# Shaping a minibinder to a saposin B-type domain

The target was a saposin B-type domain-containing protein from Strongyloidea nematodes, and the sequence used may represent just one domain of it.

Target sequence: MDYLCEFCNAVILKLKERQKAEANFEENMRDECWKYNQTDLDDGNVCELINKVALQRLKNDDAEKICIEEKMCPDKVKELKEKEEKEQKAKDEAERRKMEEEERKVNEEIESIKNEGARIEYEKRRKEEARRKSEKARISHVGNATGYDDTS

The site was a largely helical surface, together with the target's N-terminal segment and nearby loops. The starting binder had 93 residues.

Starting sequence: QDKDSGKKLRITFYDDKTGEIITLIVDEDFDISKLPEIFKNNPNITRIKIENLDNPDDSIEMKVNKKSSKKVAVLIFLFILVYKRYDFSFLLQ

Backbone model:
């Protein structure tokens, strides 16, 4: 069982209670933060993050809102929207791929028709050239040559 | 508040591949600077368990990934600050 969300809420609620009960809460939190920050845990300044974001939000925001924004609790509305967007995006991509495949098949069929036409025209030219050679040989033989053979 | 066994927590860090990585005993005198070192030295932590040693039913377990690791470290830091002032049992309402 994953209790991260419940843990976040419980901690934030207790911090809010401490803030109300402790006159120097912000100064005390700053002092404790510097102990934490001295270990180089993060490239950023964790202490400044805590002071600027968590302490201000602790006063103004509900624990659940803070924990949702810090991604400790699920944002069910946002998750539903993101799931719907991902499903639509996948559907759109699948349809695009289907259209591209259809277009490719059409282009292949067009190219096959062009290649068949070119093959037919090439054979026609070969037969005509052979016919011309045979007729020229017949004319050169002049006067009675009747043999004409053209092997295709 | 008493510094002895009545306020001790056990925090256990796990990696999915190797299992239990390290266990901390946290009391009123716990050196909080140890916490960042654990997260720095163990970037593959996937699960953290926090146990109240005086009340075994008062325990929680959390899943962690690389994206959330730094924020969970900050959250545990804040928890330890609150724990020094208040009983852990409020986690099991």
């Amino acid at each position: 069982m994953d209790y991260l969300c419940e843990f976040c809420n419980a901690v934030i609620l207790k911090l809010k209670e401490r803030q109300k009960a402790e006159a120097n809460f912000e100064e005390n939190m700053r002092d404790e933060c510097w102990k934490y920050n001295q270990t180089d845990l993060d490239d950023g300044n964790v202490c400044e993050l805590i002071n600027k974001v968590a302490l201000q939000r602790l006063k103004n925001d509900d624990a659940e809102k803070i924990c949702i924004e810090e991604k400790m609790c699920p944002d069910k509305v946002k998750e539903l929207k993101e799931k719907e967007e991902k499903e639509q995006k996948a559907k759109d991509e699948a349809e695009r791929r289907k259209m591209e495949e259809e277009e490719r098949k059409v282009n292949e069929e067009i190219e096959s028709i062009k290649n068949e036409g070119a093959r037919i025209e090439y054979e026609k030219r070969r037969k005509e050239e052979a016919r011309r050679k045979s007729e020229k040989a017949r004319i050169s033989h002049v006067g009675n040559a009747t043999g004409y053979d053209d092997t295709s | 508040q008493d510094k002895d066994s009545g306020k001790k927590l056990r925090i256990t860090f796990y990696d999915d591949k190797t299992g239990e990585i390290i266990t901390l005993i946290v009391d009123e005198d716990f050196d909080i600077s140890k916490l960042p070192e654990i997260f720095k030295n163990n970037p593959n932590i996937t699960r953290i368990k926090i146990e109240n040693l005086d009340n075994p039913d008062d325990s929680i377990e959390m899943k962690v990934n690389k994206k959330s690791s730094k924020k969970v470290a900050v959250l545990i830091f804040l928890f330890i600050l609150v724990y020094k002032r208040y009983d852990f049992s409020f986690l099991l309402q």

The binder's strand 4 lay along target D2, Y3 and L4, while its helix 2 crossed a hydrophobic patch that included target F7, V11 and L15. Its helix 1 sat near target Y36. All structures and binding effects were computed rather than measured. Each mutant was made from the best design so far, called the working design, and compared with it.

## Helix 2 and the neighbouring strand

The first mutant combined V72M and Y86V. Binder V72, in helix 2, had rested against target L4 and M72, and loop residue Y86 against target R18. The mutant was predicted to be a far worse binder than the starting design and was dropped. It could not be placed reliably on the target, so no contacts were available to explain the loss.

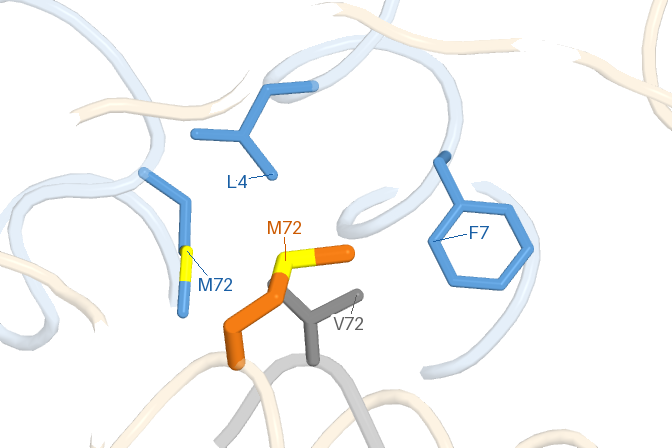
V72M beside target L4, F7 and M72, with the old side chain in gray, the new one in orange and target residues in blue. These views use one predicted model apiece and draw its polar contacts as dashes; the text follows the consensus of the predictions, so the two can differ.

Next came M62F, S68L and V72I. In strand 4, M62 had touched target L4 and F7; in helix 2, S68 had no steady partner and V72 met target L4 and M72. These changes boosted predicted binding, and the mutant became the working design. F62 added target Y3 to the methionine's contacts, L68 grazed target L4, E70 and K71, and I72 kept the valine's partners. An aromatic ring plausibly suited the aromatic target residues Y3 and F7, although its contribution was not isolated.

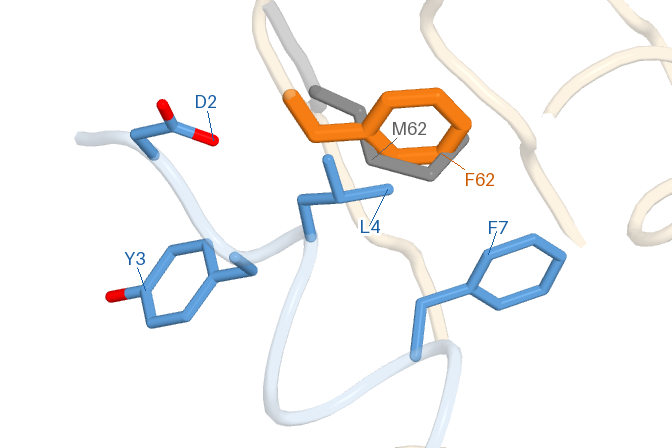
M62F with target D2, Y3, L4 and F7.

L35I and K63S altered a helix 1 residue that brushed target Y36 and a strand residue that lay against target D2 and hydrogen-bonded to it through the backbone. Predicted binding stayed about level, and neither change was kept. I35 had no steady contact, while S63 retained the backbone bond and added another hydrogen bond to target D2. The backbone interaction may have mattered more than the side chain.

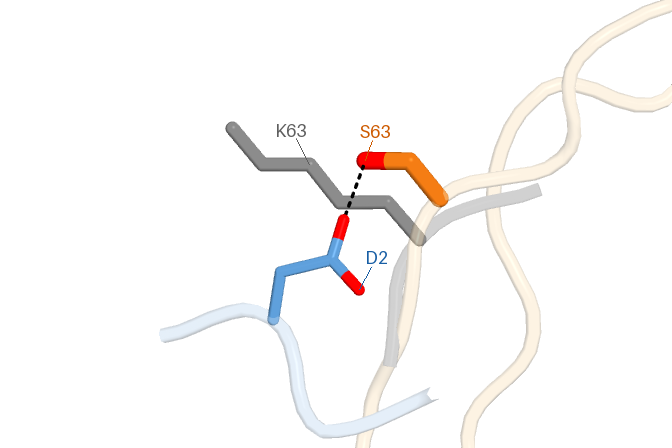
K63S with target D2.

## The middle of helix 2

K71P and L75D both fell in helix 2. Binder K71 had formed a salt bridge with target E70, and L75 had nestled among target F7, C8, V11 and M72. This mutant was computed to be a far worse binder than the working design and was discarded. No dependable binding arrangement emerged. Either change could have been responsible, since proline disrupts helices and cannot form a salt bridge, while aspartate is costly to bury among nonpolar groups.

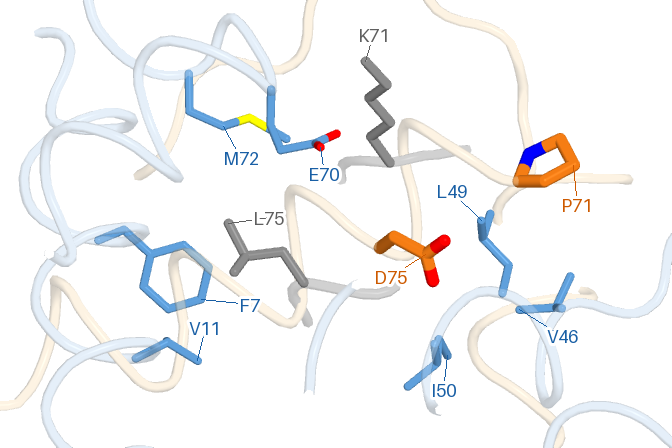
L75D and K71P, overlaid on the earlier design's pose, with target F7, V11, V46, L49, I50, E70 and M72.

Another mutant carried K40R, A73S and F79V. K40 in helix 1 had no regular partner; in helix 2, A73 grazed target Y36 and F79 covered target F7 and V11. Together the changes sharply reduced modelled binding and were rejected. R40 only brushed target D42, and S73 and V79 kept their predecessors' partners, but binder I72 lost target M72 and F77 lost target E32. Valine may have filled the hydrophobic patch less fully than phenylalanine, even while touching the same residues.

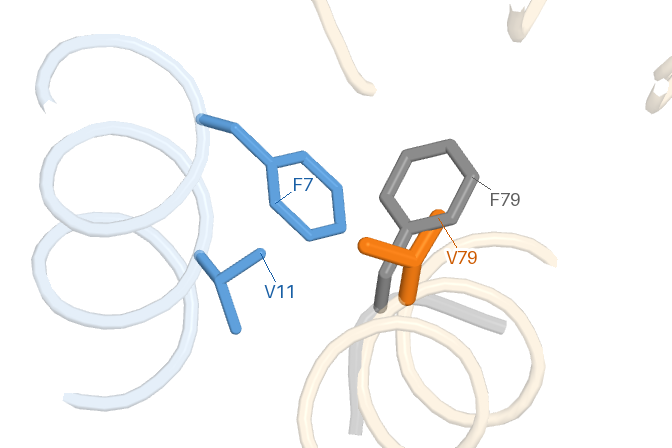
F79V with target F7 and V11.

L68E and L78N in helix 2 were joined by F90Y and Q93N in the C-terminal loop. L68 had skimmed target L4, E70 and K71, L78 had met target L15, F90 had met target F7, and Q93 had grazed target L13. Predicted binding hardly moved, so the working design stood. E68 lay against target K71 and N78 still reached target L15, while both loop residues lost steady contact. The binder also shifted, gaining hydrogen bonds to target N37 that may have offset the losses.

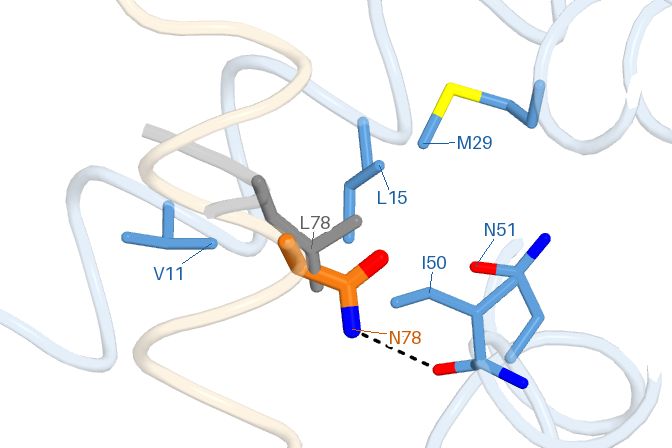
L78N with target V11, L15, M29, I50 and N51.

The next set was I60V, L75F, I80L and Y86F. Strand residue I60 had touched target Y3 and F7, L75 had occupied the patch around target C8, and I80 had no steady partner. Y86 had leaned on target R18 and hydrogen-bonded to target E22. The mutant was expected to be a far worse binder than the working design and was set aside. V60 and F75 both lost target F7, with F75 now reaching target I12 and E70. L80 stayed unengaged, and F86 lost the hydrogen bond. Poorer coverage of target F7 was one plausible cause.

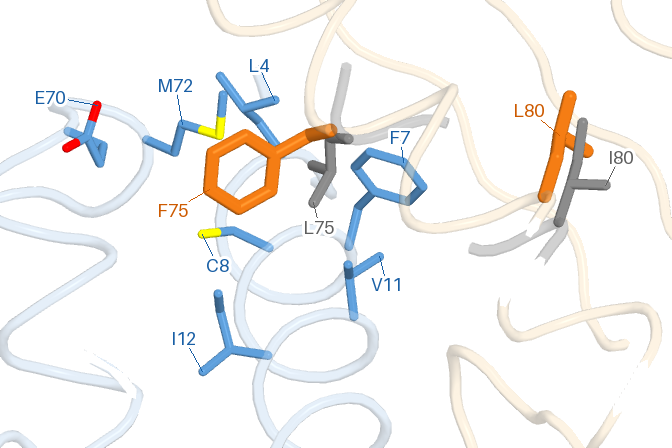
L75F and I80L with target L4, F7, C8, V11, I12, E70 and M72.

## Helix 1, strand 4 and the far end of helix 2

I32F, L35I and Y86N lay at the margins. In helix 1, I32 had touched target K35 and Y36, and L35 had brushed the latter; Y86 had engaged target R18 and E22. The changes left predicted binding much as it was and were not adopted. F32 kept the same partners, I35 settled against target Y36, and N86 only skimmed target K14 and R18. The tyrosine and its hydrogen bond therefore seemed dispensable.

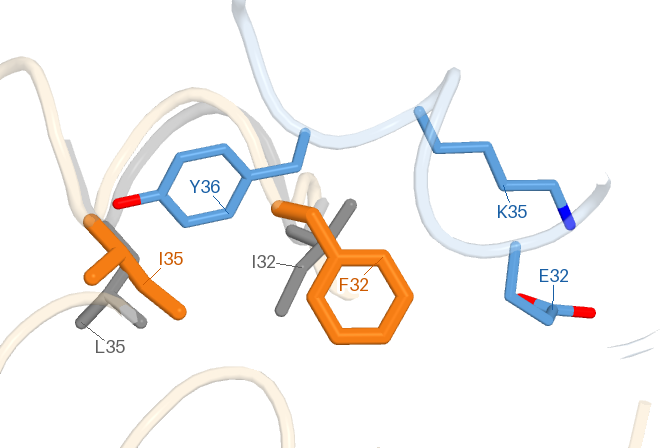
I32F and L35I with target E32, K35 and Y36.

F62M, V82A and F90L followed. F62 had contacted target Y3, L4 and F7, V82 in helix 2 had contacted target K14 and L15, and F90 had met target F7. Computed binding fell steeply, and the working design was retained. M62 lost target Y3, A82 scarcely reached its partners, and L90 made no steady contact. Thinner packing at all three places probably contributed, in unknown proportions.

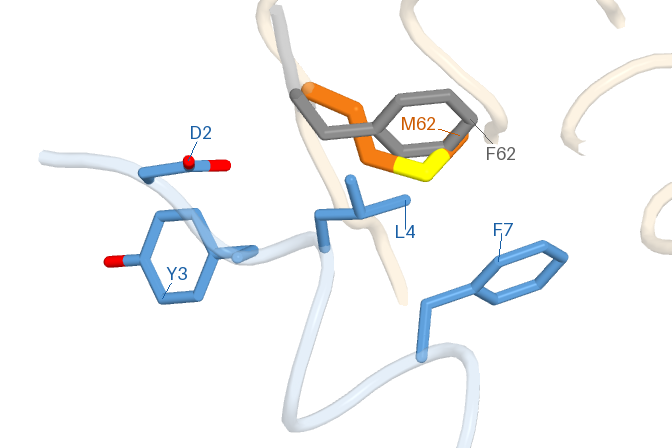
F62M with target D2, Y3, L4 and F7.

A73M and V82L enlarged two helix 2 side chains. A73 had barely reached target Y36, while V82 lay against target K14 and L15. This mutant was predicted to be a better binder than the working design and replaced it. M73 reached target V46, and L82 added target M29 to the valine's partners. Longer nonpolar side chains apparently covered more of the hydrophobic surface, though the gain could not be assigned to either alone.

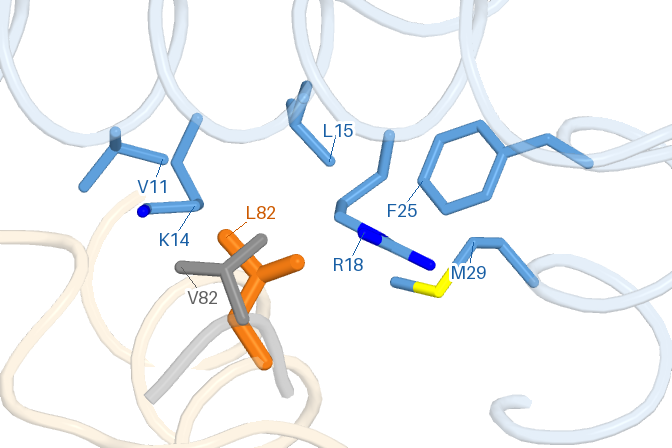
V82L with target V11, K14, L15, R18, F25 and M29.

P36A was then paired with F62Y. In the new working design, P36 in helix 1 grazed target L41, and F62 rested on target L4 and F7. The pair greatly reduced predicted binding and was dropped. No reliable placement was found. A tyrosine hydroxyl might have been hard to bury there, or removing the proline might have altered helix 1.

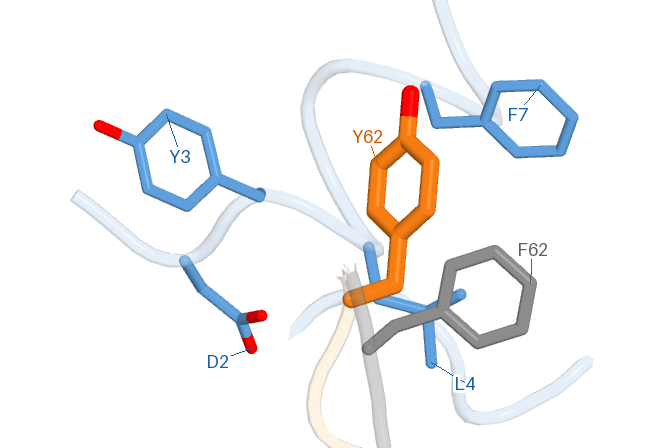
F62Y with target D2, Y3, L4 and F7.

## Where helix 2 meets the C-terminal loop

R85K, Y86N and L91H came together. R85, at the end of helix 2, had formed a salt bridge with target E22. Y86 had hydrogen-bonded to the same residue and touched target R18 and F25, whereas L91 had no steady partner. Modelled binding held roughly steady, and the changes were not carried forward. K85 paired with target E32 but sat near the like charge of target R18, and neither N86 nor H91 engaged the target. The polar links to target E22 again appeared optional.

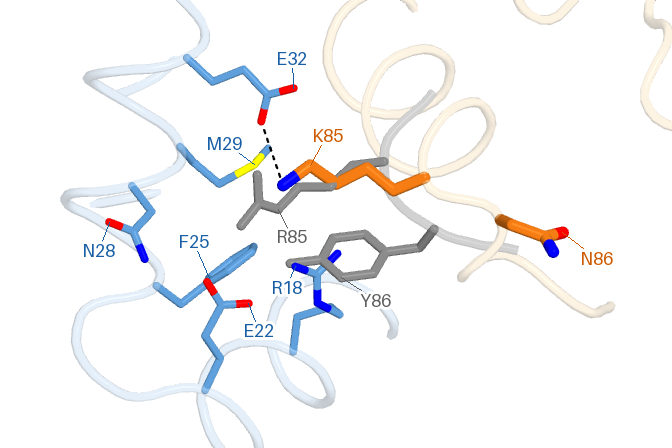
R85K and Y86N with target R18, E22, F25, N28, M29 and E32.

Another mutant combined I32L, V74A, R85K and Y86F. I32 had touched target Y36, V74 in helix 2 had touched target L49 and I50, and R85 and Y86 had the contacts just described. It was computed to be a better binder than the working design and took its place. L32 kept target Y36, A74 kept target L49, K85 lay against target E32, and F86 stayed on target R18. Elsewhere, binder K84 gained a hydrogen bond to target Y36, the D87 backbone gained one to target K14, and F88 met target A10. The benefit may have come from this resettling of helix and loop, with no single change clearly responsible.

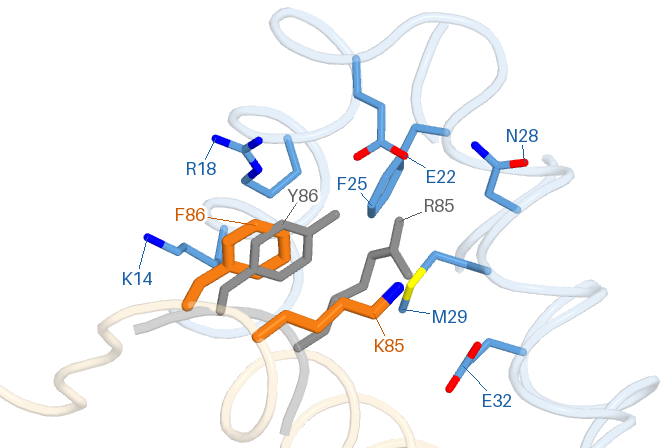
Y86F and R85K with target K14, R18, E22, F25, N28, M29 and E32.

## The helical face and its flanks

N41K in helix 1 accompanied K71F, L75I and F77Y in helix 2. N41 had no steady partner, and binder K71 had paired with target E70. L75 had touched target F7, C8 and V11, and F77 had touched target C33 and V46. The changes cut predicted binding severely and were rejected. Without a trustworthy arrangement the cause remained uncertain, but the lost salt bridge, a β-branched residue at binder position 75 and a hydroxyl in nonpolar surroundings were all candidates.

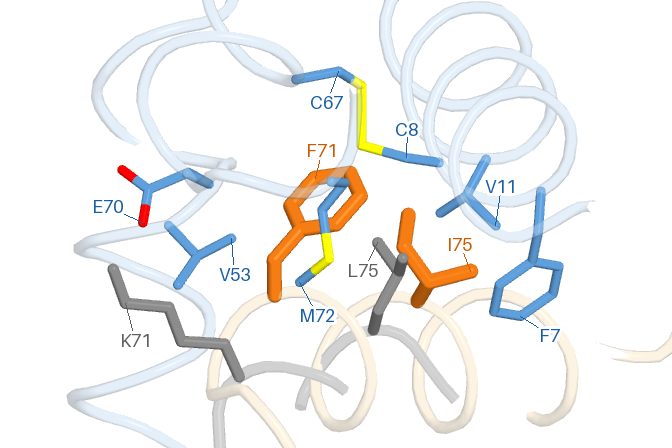
K71F and L75I, overlaid on the earlier design's pose, with target F7, C8, V11, V53, C67, E70 and M72.

K63S, L82P and F90Y were tried next. K63 had engaged target D2, L82 had touched target K14, L15 and M29, and F90 had met target F7. Expected binding dropped sharply, and the working design stood. S63 still bonded to target D2, but P82 and Y90 made no steady contacts, and binder F88 lost target A10, V11 and K14. Because K63S and F90Y had each appeared in roughly neutral mutants, distortion of helix 2 by proline was the likeliest cause.

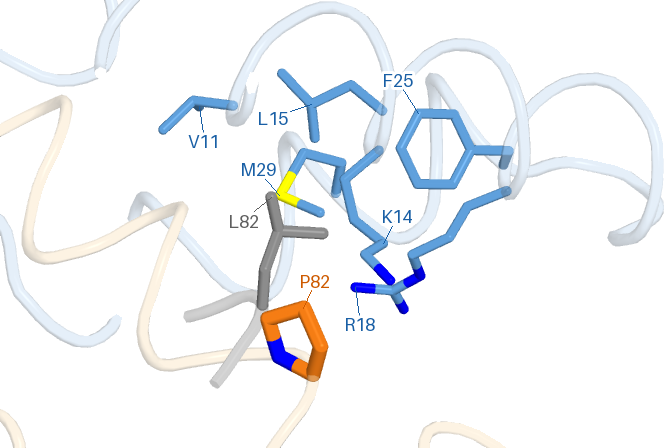
L82P with target V11, K14, L15, R18, F25 and M29.

F62A, K70A, K84R and F86M spanned strand, helix and loop. F62 had contacted target Y3, L4 and F7, and K70 had grazed target L49. K84 had hydrogen-bonded to target Y36, and F86 had leaned on target R18. The mutant was predicted to be a far worse binder than the working design and was discarded. It had no well-defined position on the target. Removing the ring at binder position 62 plausibly left a gap, although the other changes may have contributed.

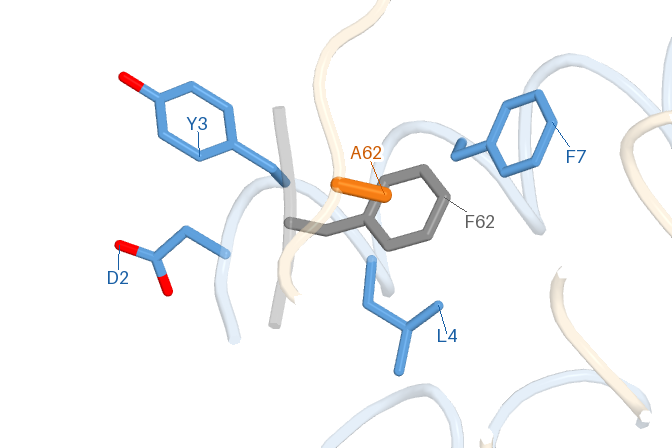
F62A with target D2, Y3, L4 and F7.

P36R, K71R and L81E formed another set. P36 had rested on target V46, binder K71 had paired with target E70, and L81 in helix 2 had touched target M29. These changes strongly reduced modelled binding and were not kept. The complex was too uncertain to supply contacts, but placing charges against two nonpolar target residues was a reasonable explanation.

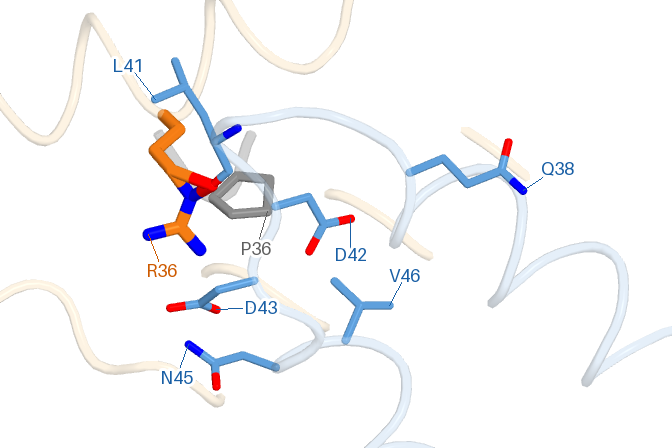
P36R with target Q38, L41, D42, D43, N45 and V46.

## The whole interface

The best design was the mutant that introduced I32L, V74A, R85K and Y86F, having inherited M62F, S68L, V72I, A73M and V82L. It was predicted to bind far better than the starting design, and its interface was modelled with confidence.

Final sequence: QDKDSGKKLRITFYDDKTGEIITLIVDEDFDLSKLPEIFKNNPNITRIKIENLDNPDDSIEFKVNKKLSKKIMALIFLFILLYKKFDFSFLLQ

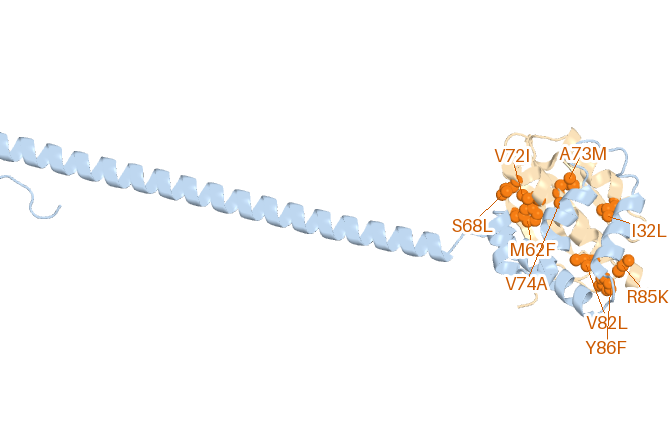
The final complex, with the target in pale blue, the binder in pale orange and side chains that differ from the start as orange spheres.

Since every mutant carried several changes, preferences at single positions remained inferences. The predictions favored a binder whose strand 4 backbone hydrogen-bonded to target D2 and Y3, with I60 and F62 covering target Y3 and F7. Along helix 2 they favored L75 and F79 over target F7 and V11, nonpolar M73 and F77 beside target V46, and leucines at 81 and 82 reaching target M29. Binder P36 and K71, the latter paired with target E70, were worth retaining, as every mutant that replaced either was predicted to bind far worse.

Binder positions 32, 35, 63, 85 and 86 appeared more tolerant, each accepting a substitute in at least one combination. The predictions argued against prolines within helix 2, charges at binder positions 36, 75 and 81, and smaller side chains at 62, 79 and 82. Extra bulk was not favored everywhere: at binder position 75, mutants carrying phenylalanine or even the equally sized isoleucine fared far worse than those keeping leucine, suggesting that this surface called for nonpolar side chains of a closely matching shape.